# Tuning a helical minibinder against an Ancylostoma WD domain protein

The target is a WD domain, G-beta repeat protein from Ancylostoma, and the sequence used may represent a single domain: MYCEFIDDKLLASSSNGFNGYGCEISIWDIRTRKLLRELRGHEGSVPCVAGLTQQVTLKKLLMSVSMDRSIRIWNIEDGGTLLLQRFSAIPE

The starting design is a 90-residue minibinder: SDKKMLKFLIYIFKIYIKQFKKNGDEIILELMIKMVYKFLKKVAKKHKKNKKVKKYFKEYEKLYKSPDLKETKDDMLKTFKKFYKAVKKD

Folding the sequences together gives this model.
Amino acid sequence: MYCEFIDDKLLASSSNGFNGYGCEISIWDIRTRKLLRELRGHEGSVPCVAGLTQQVTLKKLLMSVSMDRSIRIWNIEDGGTLLLQRFSAIPE
Amino acid sequence: SDKKMLKFLIYIFKIYIKQFKKNGDEIILELMIKMVYKFLKKVAKKHKKNKKVKKYFKEYEKLYKSPDLKETKDDMLKTFKKFYKAVKKD
Repeated sequence: MYCEFIDDKLLASSSNGFNGYGCEISIWDIRTRKLLRELRGHEGSVPCVAGLTQQVTLKKLLMSVSMDRSIRIWNIEDGGTLLLQRFSAIPE
Repeated sequence: SDKKMLKFLIYIFKIYIKQFKKNGDEIILELMIKMVYKFLKKVAKKHKKNKKVKKYFKEYEKLYKSPDLKETKDDMLKTFKKFYKAVKKD
């Protein structure tokens, strides 16, 4: 399992998915410890994520990489995917 | 495995450096650099006895804490590749 503080209010977590299970990213309210949303779309485990709050827009972004050979950037507040890049071949 | 993910992240890092040079989009590159830092830290903990892995992680960390992406991005990629080679041989 991996955890990343996005800011003083939000925590993102991911688990080591197994055979397509546990591939979602969970967004938690730090103060209340409640699950706010799940970011669904990855089809493989998500070993790392990184969060960023944009300075001007204050938009909260999350980048995630998955063993499904994709990268996603998410809007944390609405759960939407802002960028999806799939890579069909990884150099050996 | 960590080796496959490191190789994948190096490939993606190269793409986002090129994208930054074309359009100046710091946000995606900043996210990538931060994600790589956290992943390298996790991997380095698994290779505590390997002096080269430790050395290149600390070098990446020093660059990561530097204030200027424009100046450091290519050196970070070079250091990341050295880290990968050290892990691959361990």

The site is a largely nonpolar surface formed by beta strands and nearby loops. The binder's first helix lies over target residues Val65, Ile71 and Phe87 and reaches the tail from Ile90 to Glu92. Its second helix follows the target from Pro47 to Gln54, covers Met63 and passes the acidic Glu4.

Every structure and binding outcome here comes from computation, with nothing measured in the laboratory. Each candidate carries one change and is compared with the parent sequence, the best design up to that point.

## 1. Isoleucine 15 to phenylalanine

Changing isoleucine 15 to phenylalanine, in the first helix, leaves predicted binding about the same. The ring keeps isoleucine's contact with target Phe87 and also reaches Gln85, but binder Tyr16 loses its hydrogen bond to that glutamine. Gain and loss may cancel, and the parent sequence stays.

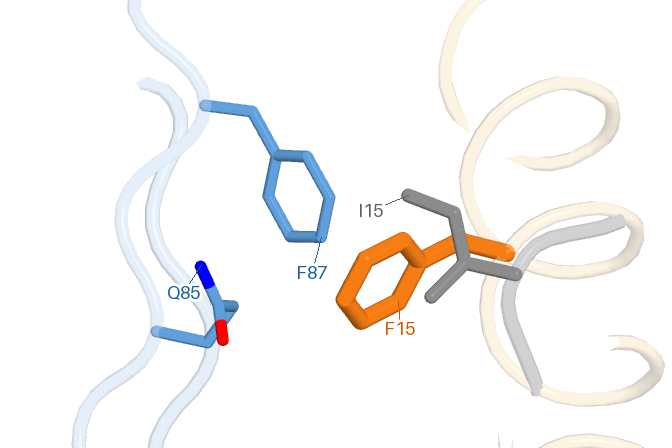
Isoleucine 15 to phenylalanine beside target Gln85 and Phe87, with the old side chain in gray, the new one in orange and target residues in blue. Here and below, any dashes link polar atoms that lie close in one sampled model; the text goes by what most predictions agree on, which may be fewer bonds.

## 2. Lysine 38 to asparagine

Replacing lysine 38 with asparagine, in the second helix, is predicted to strengthen binding. Lysine forms a salt bridge with target Glu4, whereas asparagine touches Tyr2 and hydrogen bonds to the backbone of Val49. A short amide has less freedom to lose on binding than a long lysine, which may make this the better bargain. Binder Lys34 now pairs with Glu4. This candidate becomes the parent sequence.

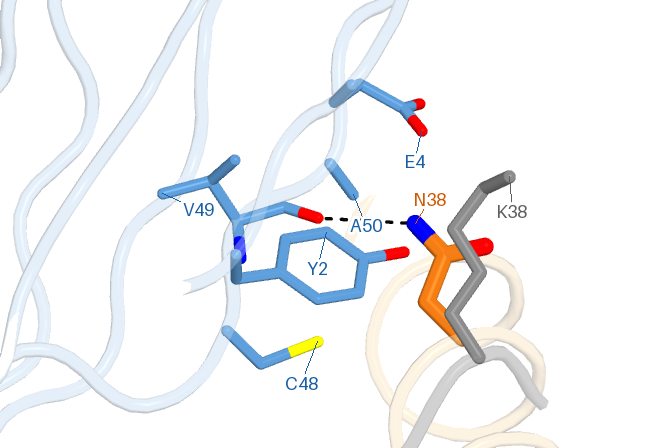
Lysine 38 to asparagine, with target Tyr2, Glu4, Cys48, Val49 and Ala50.

## 3. Lysine 34 to arginine

With lysine 34 changed to arginine, the modelled interaction gets stronger. Both residues hydrogen bond from the second helix to the backbone of target Gly51, but arginine gives up the salt bridge with Glu4 and the contact with Ala50. Nearby, binder Leu31 gains contact with Gly51, Asn38 shifts from Tyr2 to Glu4, and Lys42 picks up Tyr2. The benefit may lie in how the helix settles, since arginine's own contacts do not explain it. The change is carried forward alongside Asn38.

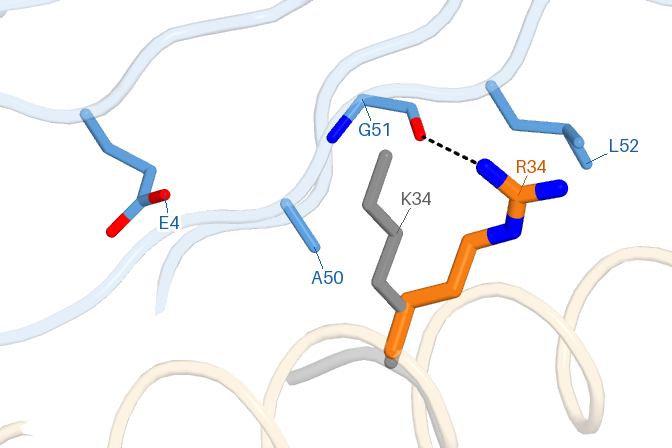
Lysine 34 to arginine, with target Glu4, Ala50, Gly51 and Leu52.

## 4. Isoleucine 28 to valine

Shortening isoleucine 28 to valine is predicted to be tolerated. In the parent sequence, this second-helix residue only grazes target Met63, Ile73 and Leu83, and valine still brushes the first two. Such light contact probably leaves little to lose. With no gain either, Ile28 stays.

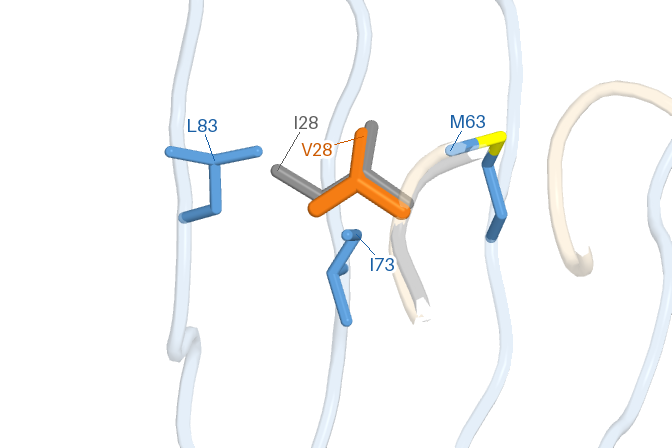
Isoleucine 28 to valine, with target Met63, Ile73 and Leu83.

## 5. Isoleucine 12 to alanine

Trimming isoleucine 12 to alanine has little effect on predicted binding. Isoleucine reaches from the first helix to target Ile71 and Phe87, while alanine touches only Phe87. Binder Phe8 takes up contact with Ile71, perhaps compensating. Binder Arg34 also loses its hydrogen bond to Gly51 at no evident cost. The parent sequence is retained.

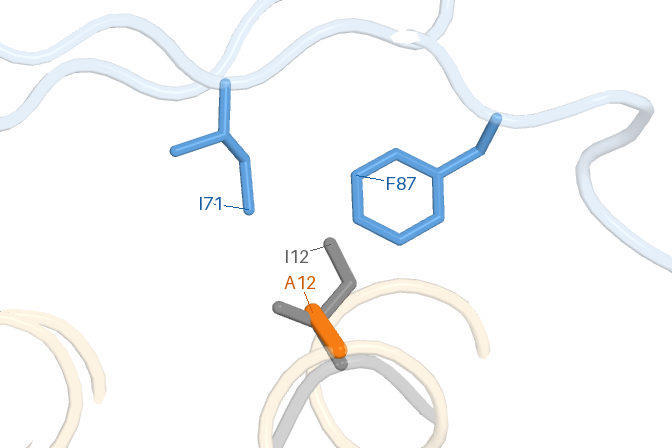
Isoleucine 12 to alanine, with target Ile71 and Phe87.

## 6. Asparagine 38 to lysine

Returning asparagine 38 to lysine, now with Arg34 present, is expected to hurt. Lysine restores the salt bridge with target Glu4 and touches Ala50, but the hydrogen bond to the Val49 backbone disappears, as does the one from binder Arg34 to Gly51. The comparison favors asparagine in both directions, suggesting that its backbone bond is worth more here than the charge pair. Asn38 stays.

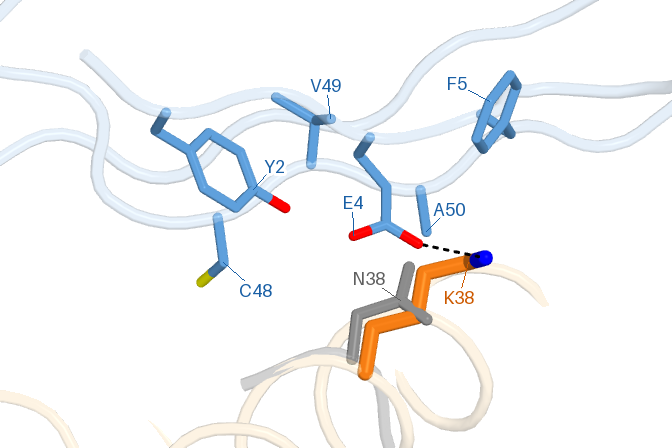
Asparagine 38 to lysine, with target Tyr2, Glu4, Phe5, Cys48, Val49 and Ala50.

## 7. Lysine 7 to arginine

Swapping lysine 7 for arginine, in the first helix, gives a comparable predicted binder. Lysine lies against target Pro91 and Glu92 and hydrogen bonds to the Glu92 backbone. Arginine still touches Glu92 but bonds to the backbone of Pro91. This looks like an even exchange, and the parent sequence keeps Lys7.

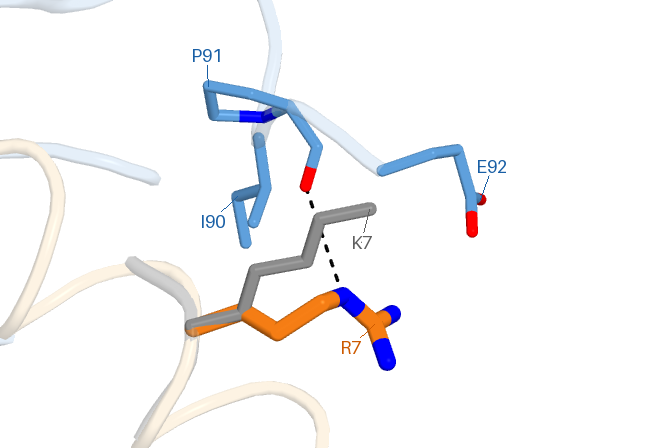
Lysine 7 to arginine, with target Ile90, Pro91 and Glu92.

## 8. Methionine 35 to valine

Changing methionine 35 to valine is predicted to be neutral. From the second helix, methionine spreads across target Cys48, Val49, Ala50, Met63, Ser64 and Val65. Valine falls short of Ser64 and Val65 but keeps the rest, while binder Met5 gains Cys48 and Tyr16 gains Ile71. A smaller nonpolar group apparently covers enough of this patch, though the change is not adopted.

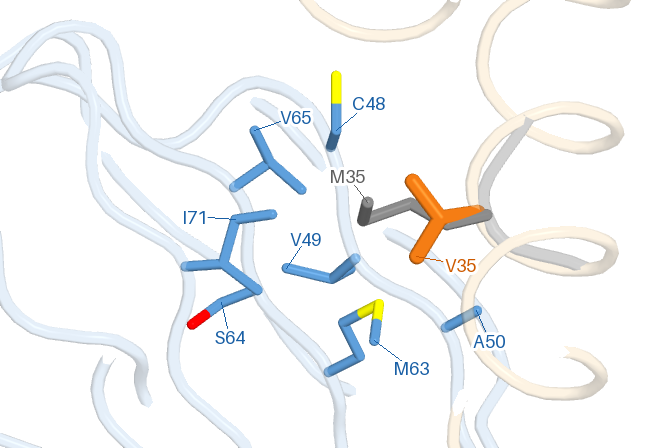
Methionine 35 to valine, with target Cys48, Val49, Ala50, Met63, Ser64, Val65 and Ile71.

## 9. Phenylalanine 13 to methionine

When phenylalanine 13 becomes methionine, the modelled interaction holds steady. Although this position belongs to the first helix, neither side chain makes consistent contact with the target, which probably explains the indifference. Phe13 remains.

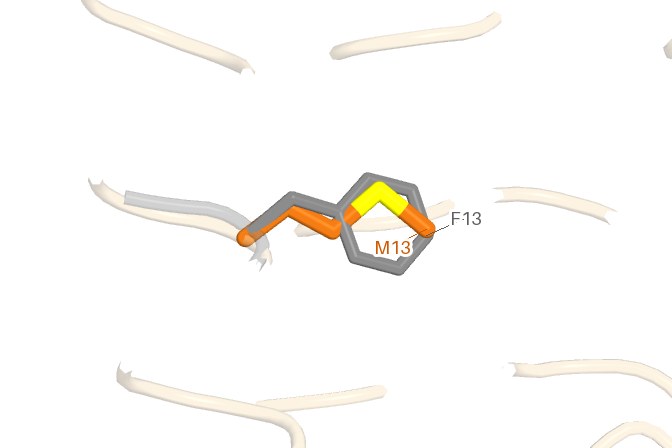
Phenylalanine 13 to methionine, with no target residue near enough to draw.

## 10. Leucine 31 to isoleucine

Changing leucine 31 to isoleucine makes a far poorer predicted binder. Leucine, in the second helix, nestles among target Gly51, Leu52, Leu61, Met63 and Ile73. Isoleucine loses Gly51 and Ile73 and picks up Ala50. Farther along the helix, binder Lys42 loses both its contact with Tyr2 and its hydrogen bond to the Pro47 backbone.

The two side chains are the same size, but isoleucine branches closer to the backbone, so the likely problem is a shape that seats the helix less well. The parent sequence keeps Leu31.

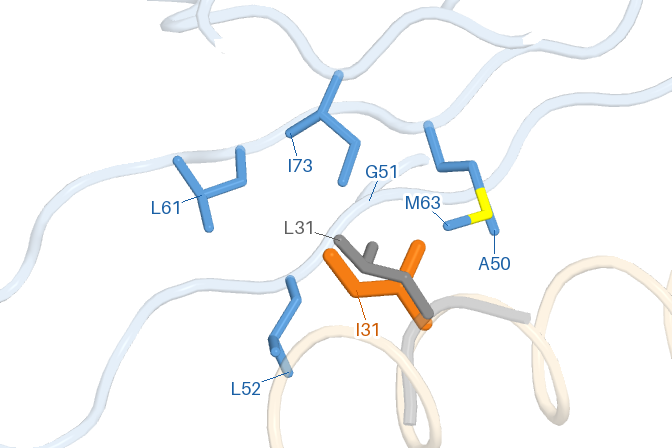
Leucine 31 to isoleucine, with target Ala50, Gly51, Leu52, Leu61, Met63 and Ile73.

## 11. Phenylalanine 39 to valine

Replacing phenylalanine 39 with valine, in the second helix, is predicted to weaken binding. Both touch target Cys48, so the differences show up elsewhere. Binder Met5, Leu31 and Met32 lose contact with Val65, Leu61 and Met63, respectively, while Leu9 gains Cys48 and Tyr16 gains Ile71. The large ring may help hold both helices in position over the site. Phe39 stays.

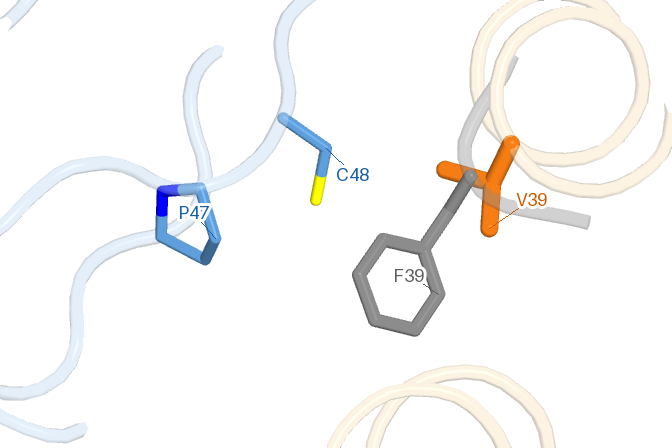
Phenylalanine 39 to valine, with target Pro47 and Cys48.

## 12. Isoleucine 10 to valine

Changing isoleucine 10 to valine is expected neither to help nor to hurt. Neither residue has a lasting target contact from this first-helix position. The hydrogen bond from binder Arg34 to target Gly51 again drops out without a penalty, suggesting that it is not essential. The parent sequence stands.

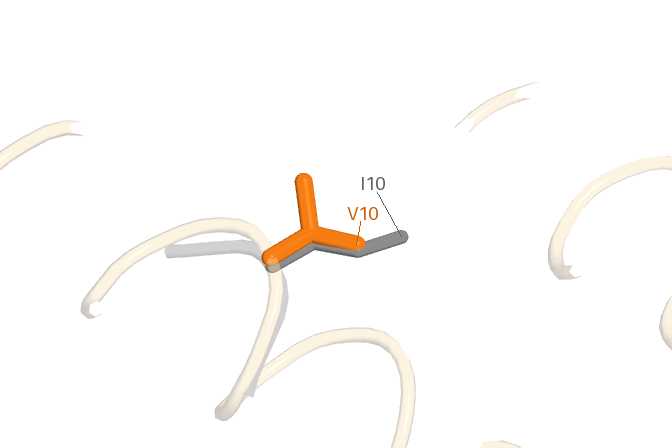
Isoleucine 10 to valine, with no target residue close by.

## 13. Isoleucine 27 to leucine

Exchanging isoleucine 27 for leucine, in the second helix, is predicted to be tolerated. Leucine keeps the contact with target Gln54 and adds Leu61, while binder Leu31 loses Leu61 and Gly51. Nonpolar coverage seems to be redistributed between neighbors with no net benefit, and Ile27 is kept.

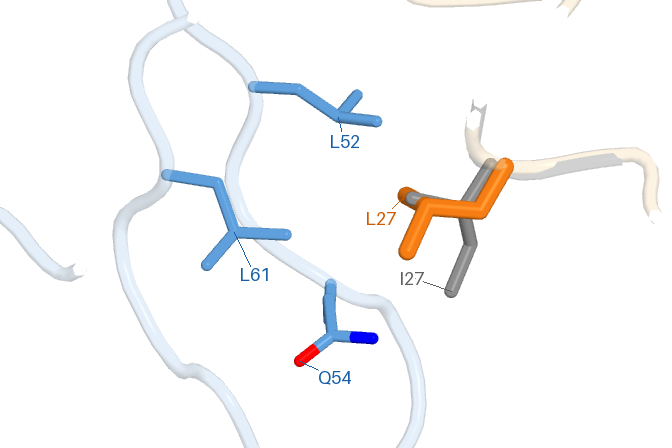
Isoleucine 27 to leucine, with target Leu52, Gln54 and Leu61.

## 14. Serine 1 to asparagine

With serine 1 changed to asparagine, predicted binding is essentially unchanged. Either residue only skims target Met67 from the loop at the start of the binder, probably too lightly to matter. The change is set aside.

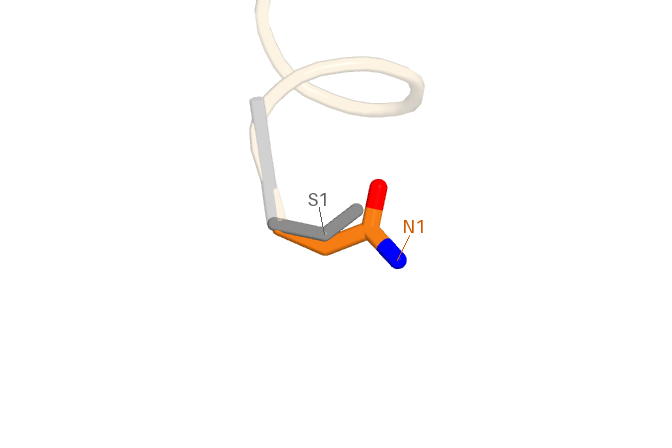
Serine 1 to asparagine, with no target residue close enough to show.

## 15. Methionine 35 to lysine

Changing methionine 35 to lysine is predicted to be severely damaging. Methionine covers the target patch around Cys48, Ala50, Met63 and Val65, but with lysine the complex has no reliably predicted arrangement, so new contacts cannot be read. Since valine is tolerated here, charge is the likely cause: burying it against a mostly nonpolar surface strips away water without supplying an acidic partner. Met35 stays.

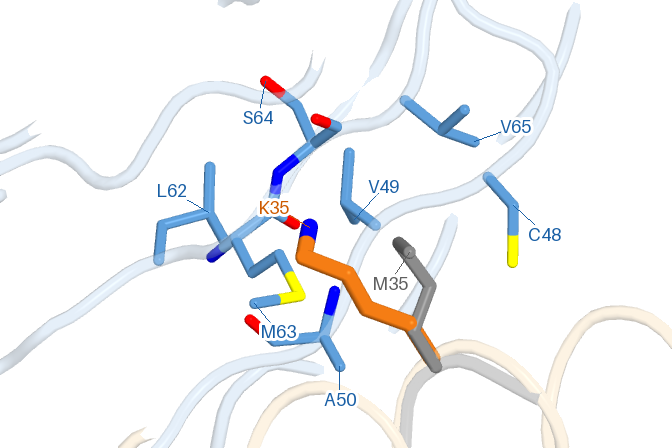
Methionine 35 to lysine, with the variant laid onto the parent sequence's pose beside target Cys48, Val49, Ala50, Leu62, Met63, Ser64 and Val65.

## 16. Leucine 31 to alanine

When leucine 31 is cut back to alanine, the modelled interaction gets much weaker. Alanine still touches target Leu52 and Met63 but loses Gly51, Leu61 and Ile73. Binder Glu30 lets go of Leu52, and Asn38 trades its bond to the Val49 backbone for one to Glu4. Alanine and isoleucine both miss Ile73, which suggests that this hollow needs leucine's reach as well as its shape. The parent sequence is unchanged.

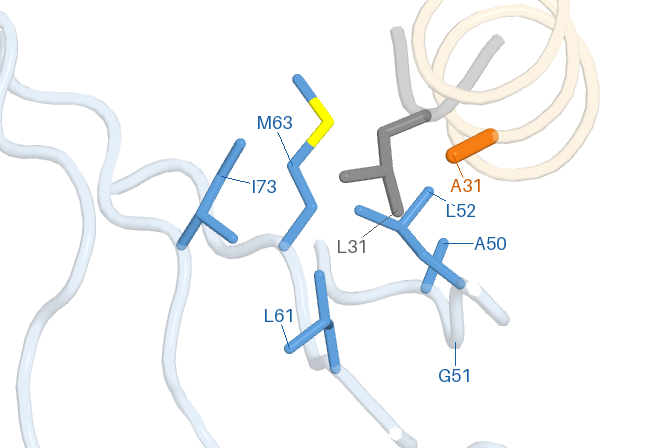
Leucine 31 to alanine, with target Ala50, Gly51, Leu52, Leu61, Met63 and Ile73.

## 17. Serine 1 to aspartate

Substituting aspartate for serine 1 gives a similar predicted binder. Like serine and asparagine, it makes only glancing contact with target Met67, so even a negative charge seems unimportant at this fringe of the site. Ser1 remains.

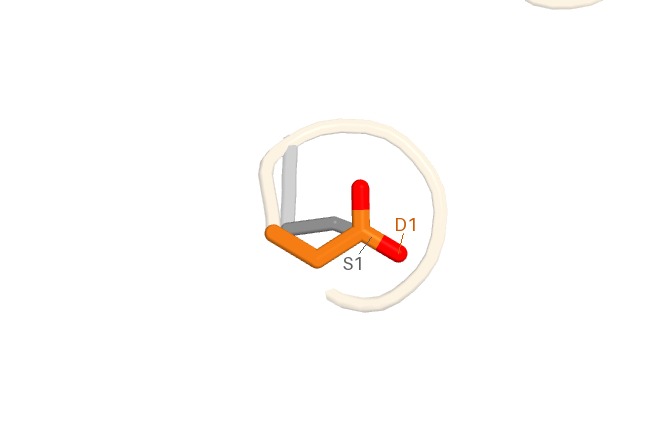
Serine 1 to aspartate, with no target residue within drawing distance.

## 18. Leucine 9 to methionine

Changing leucine 9 to methionine, in the first helix, makes little difference to predicted binding. Leucine rests against target Val65, whereas methionine finds no stable contact. Binder Met5, Phe8 and Met35 also touch Val65, which may make the loss easy to absorb. Leu9 is retained.

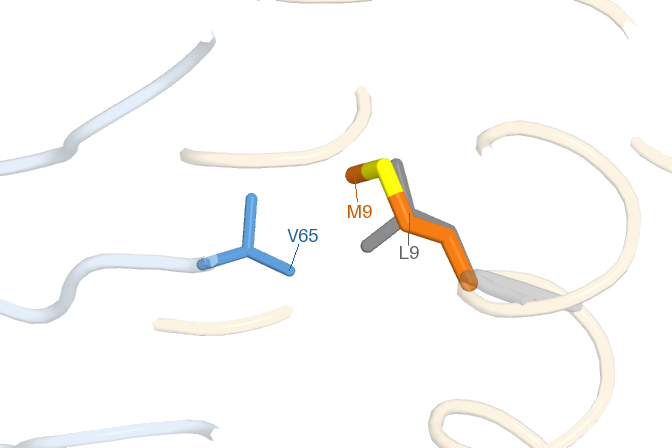
Leucine 9 to methionine, with target Val65.

## 19. Lysine 7 to leucine

Replacing lysine 7 with leucine is predicted to be tolerated. The hydrogen bond to the target's Glu92 backbone and the contact with Pro91 are lost, and leucine instead lies against Ile90 and Glu92. Together with the arginine result, this suggests that the target's tail demands neither a positive charge nor a hydrogen bond here. The change is not carried forward.

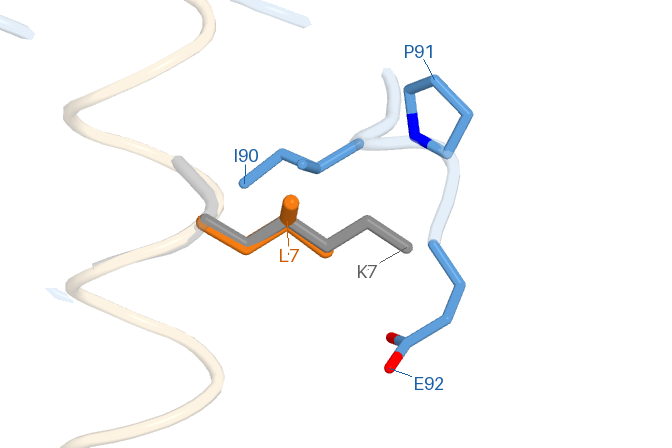
Lysine 7 to leucine, with target Ile90, Pro91 and Glu92.

## The resulting design

The best design overall is candidate 3, which combines lysine 38 to asparagine with lysine 34 to arginine. It is a far better predicted binder than the starting design, and its interface is modelled with confidence.

Its sequence is: SDKKMLKFLIYIFKIYIKQFKKNGDEIILELMIRMVYNFLKKVAKKHKKNKKVKKYFKEYEKLYKSPDLKETKDDMLKTFKKFYKAVKKD

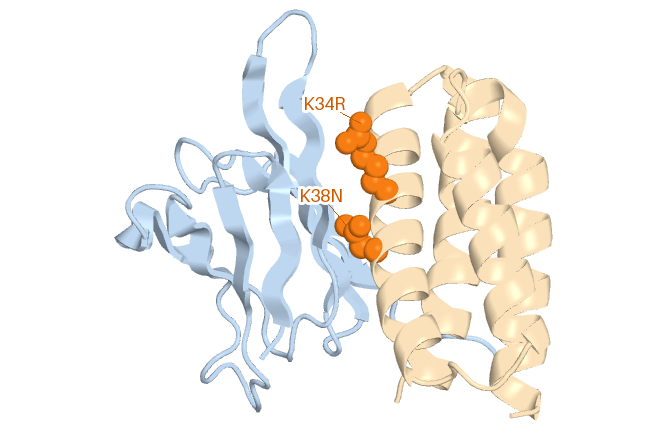
The whole final complex, with the target in pale blue, the binder in pale orange and the side chains that differ from the start as orange spheres.

## What this target wants from a binder

The predictions favor a well-fitted nonpolar face on the binder's second helix. Position 31 prefers leucine, set among target Leu52, Leu61, Met63 and Ile73. Position 35 takes a nonpolar residue, either methionine or valine, and position 39, beside target Cys48, does better with phenylalanine's bulk.

Along the polar edge, the models favor asparagine at 38, bonded to the target's Val49 backbone, and arginine at 34, though the reason for arginine's advantage is less clear. Neither forms a salt bridge with target Glu4.

The first helix supplies nonpolar cover for target Val65, Ile71 and Phe87, and it accepts each single change tried at positions 7, 9, 10, 12, 13 and 15. Binder Phe8 makes broad contact there but is never varied, so its importance is untested.

The predictions argue most strongly against lysine at 35 and isoleucine or alanine at 31. They also advise against shrinking Phe39 to valine, or giving up Asn38 for a lysine that pairs with target Glu4.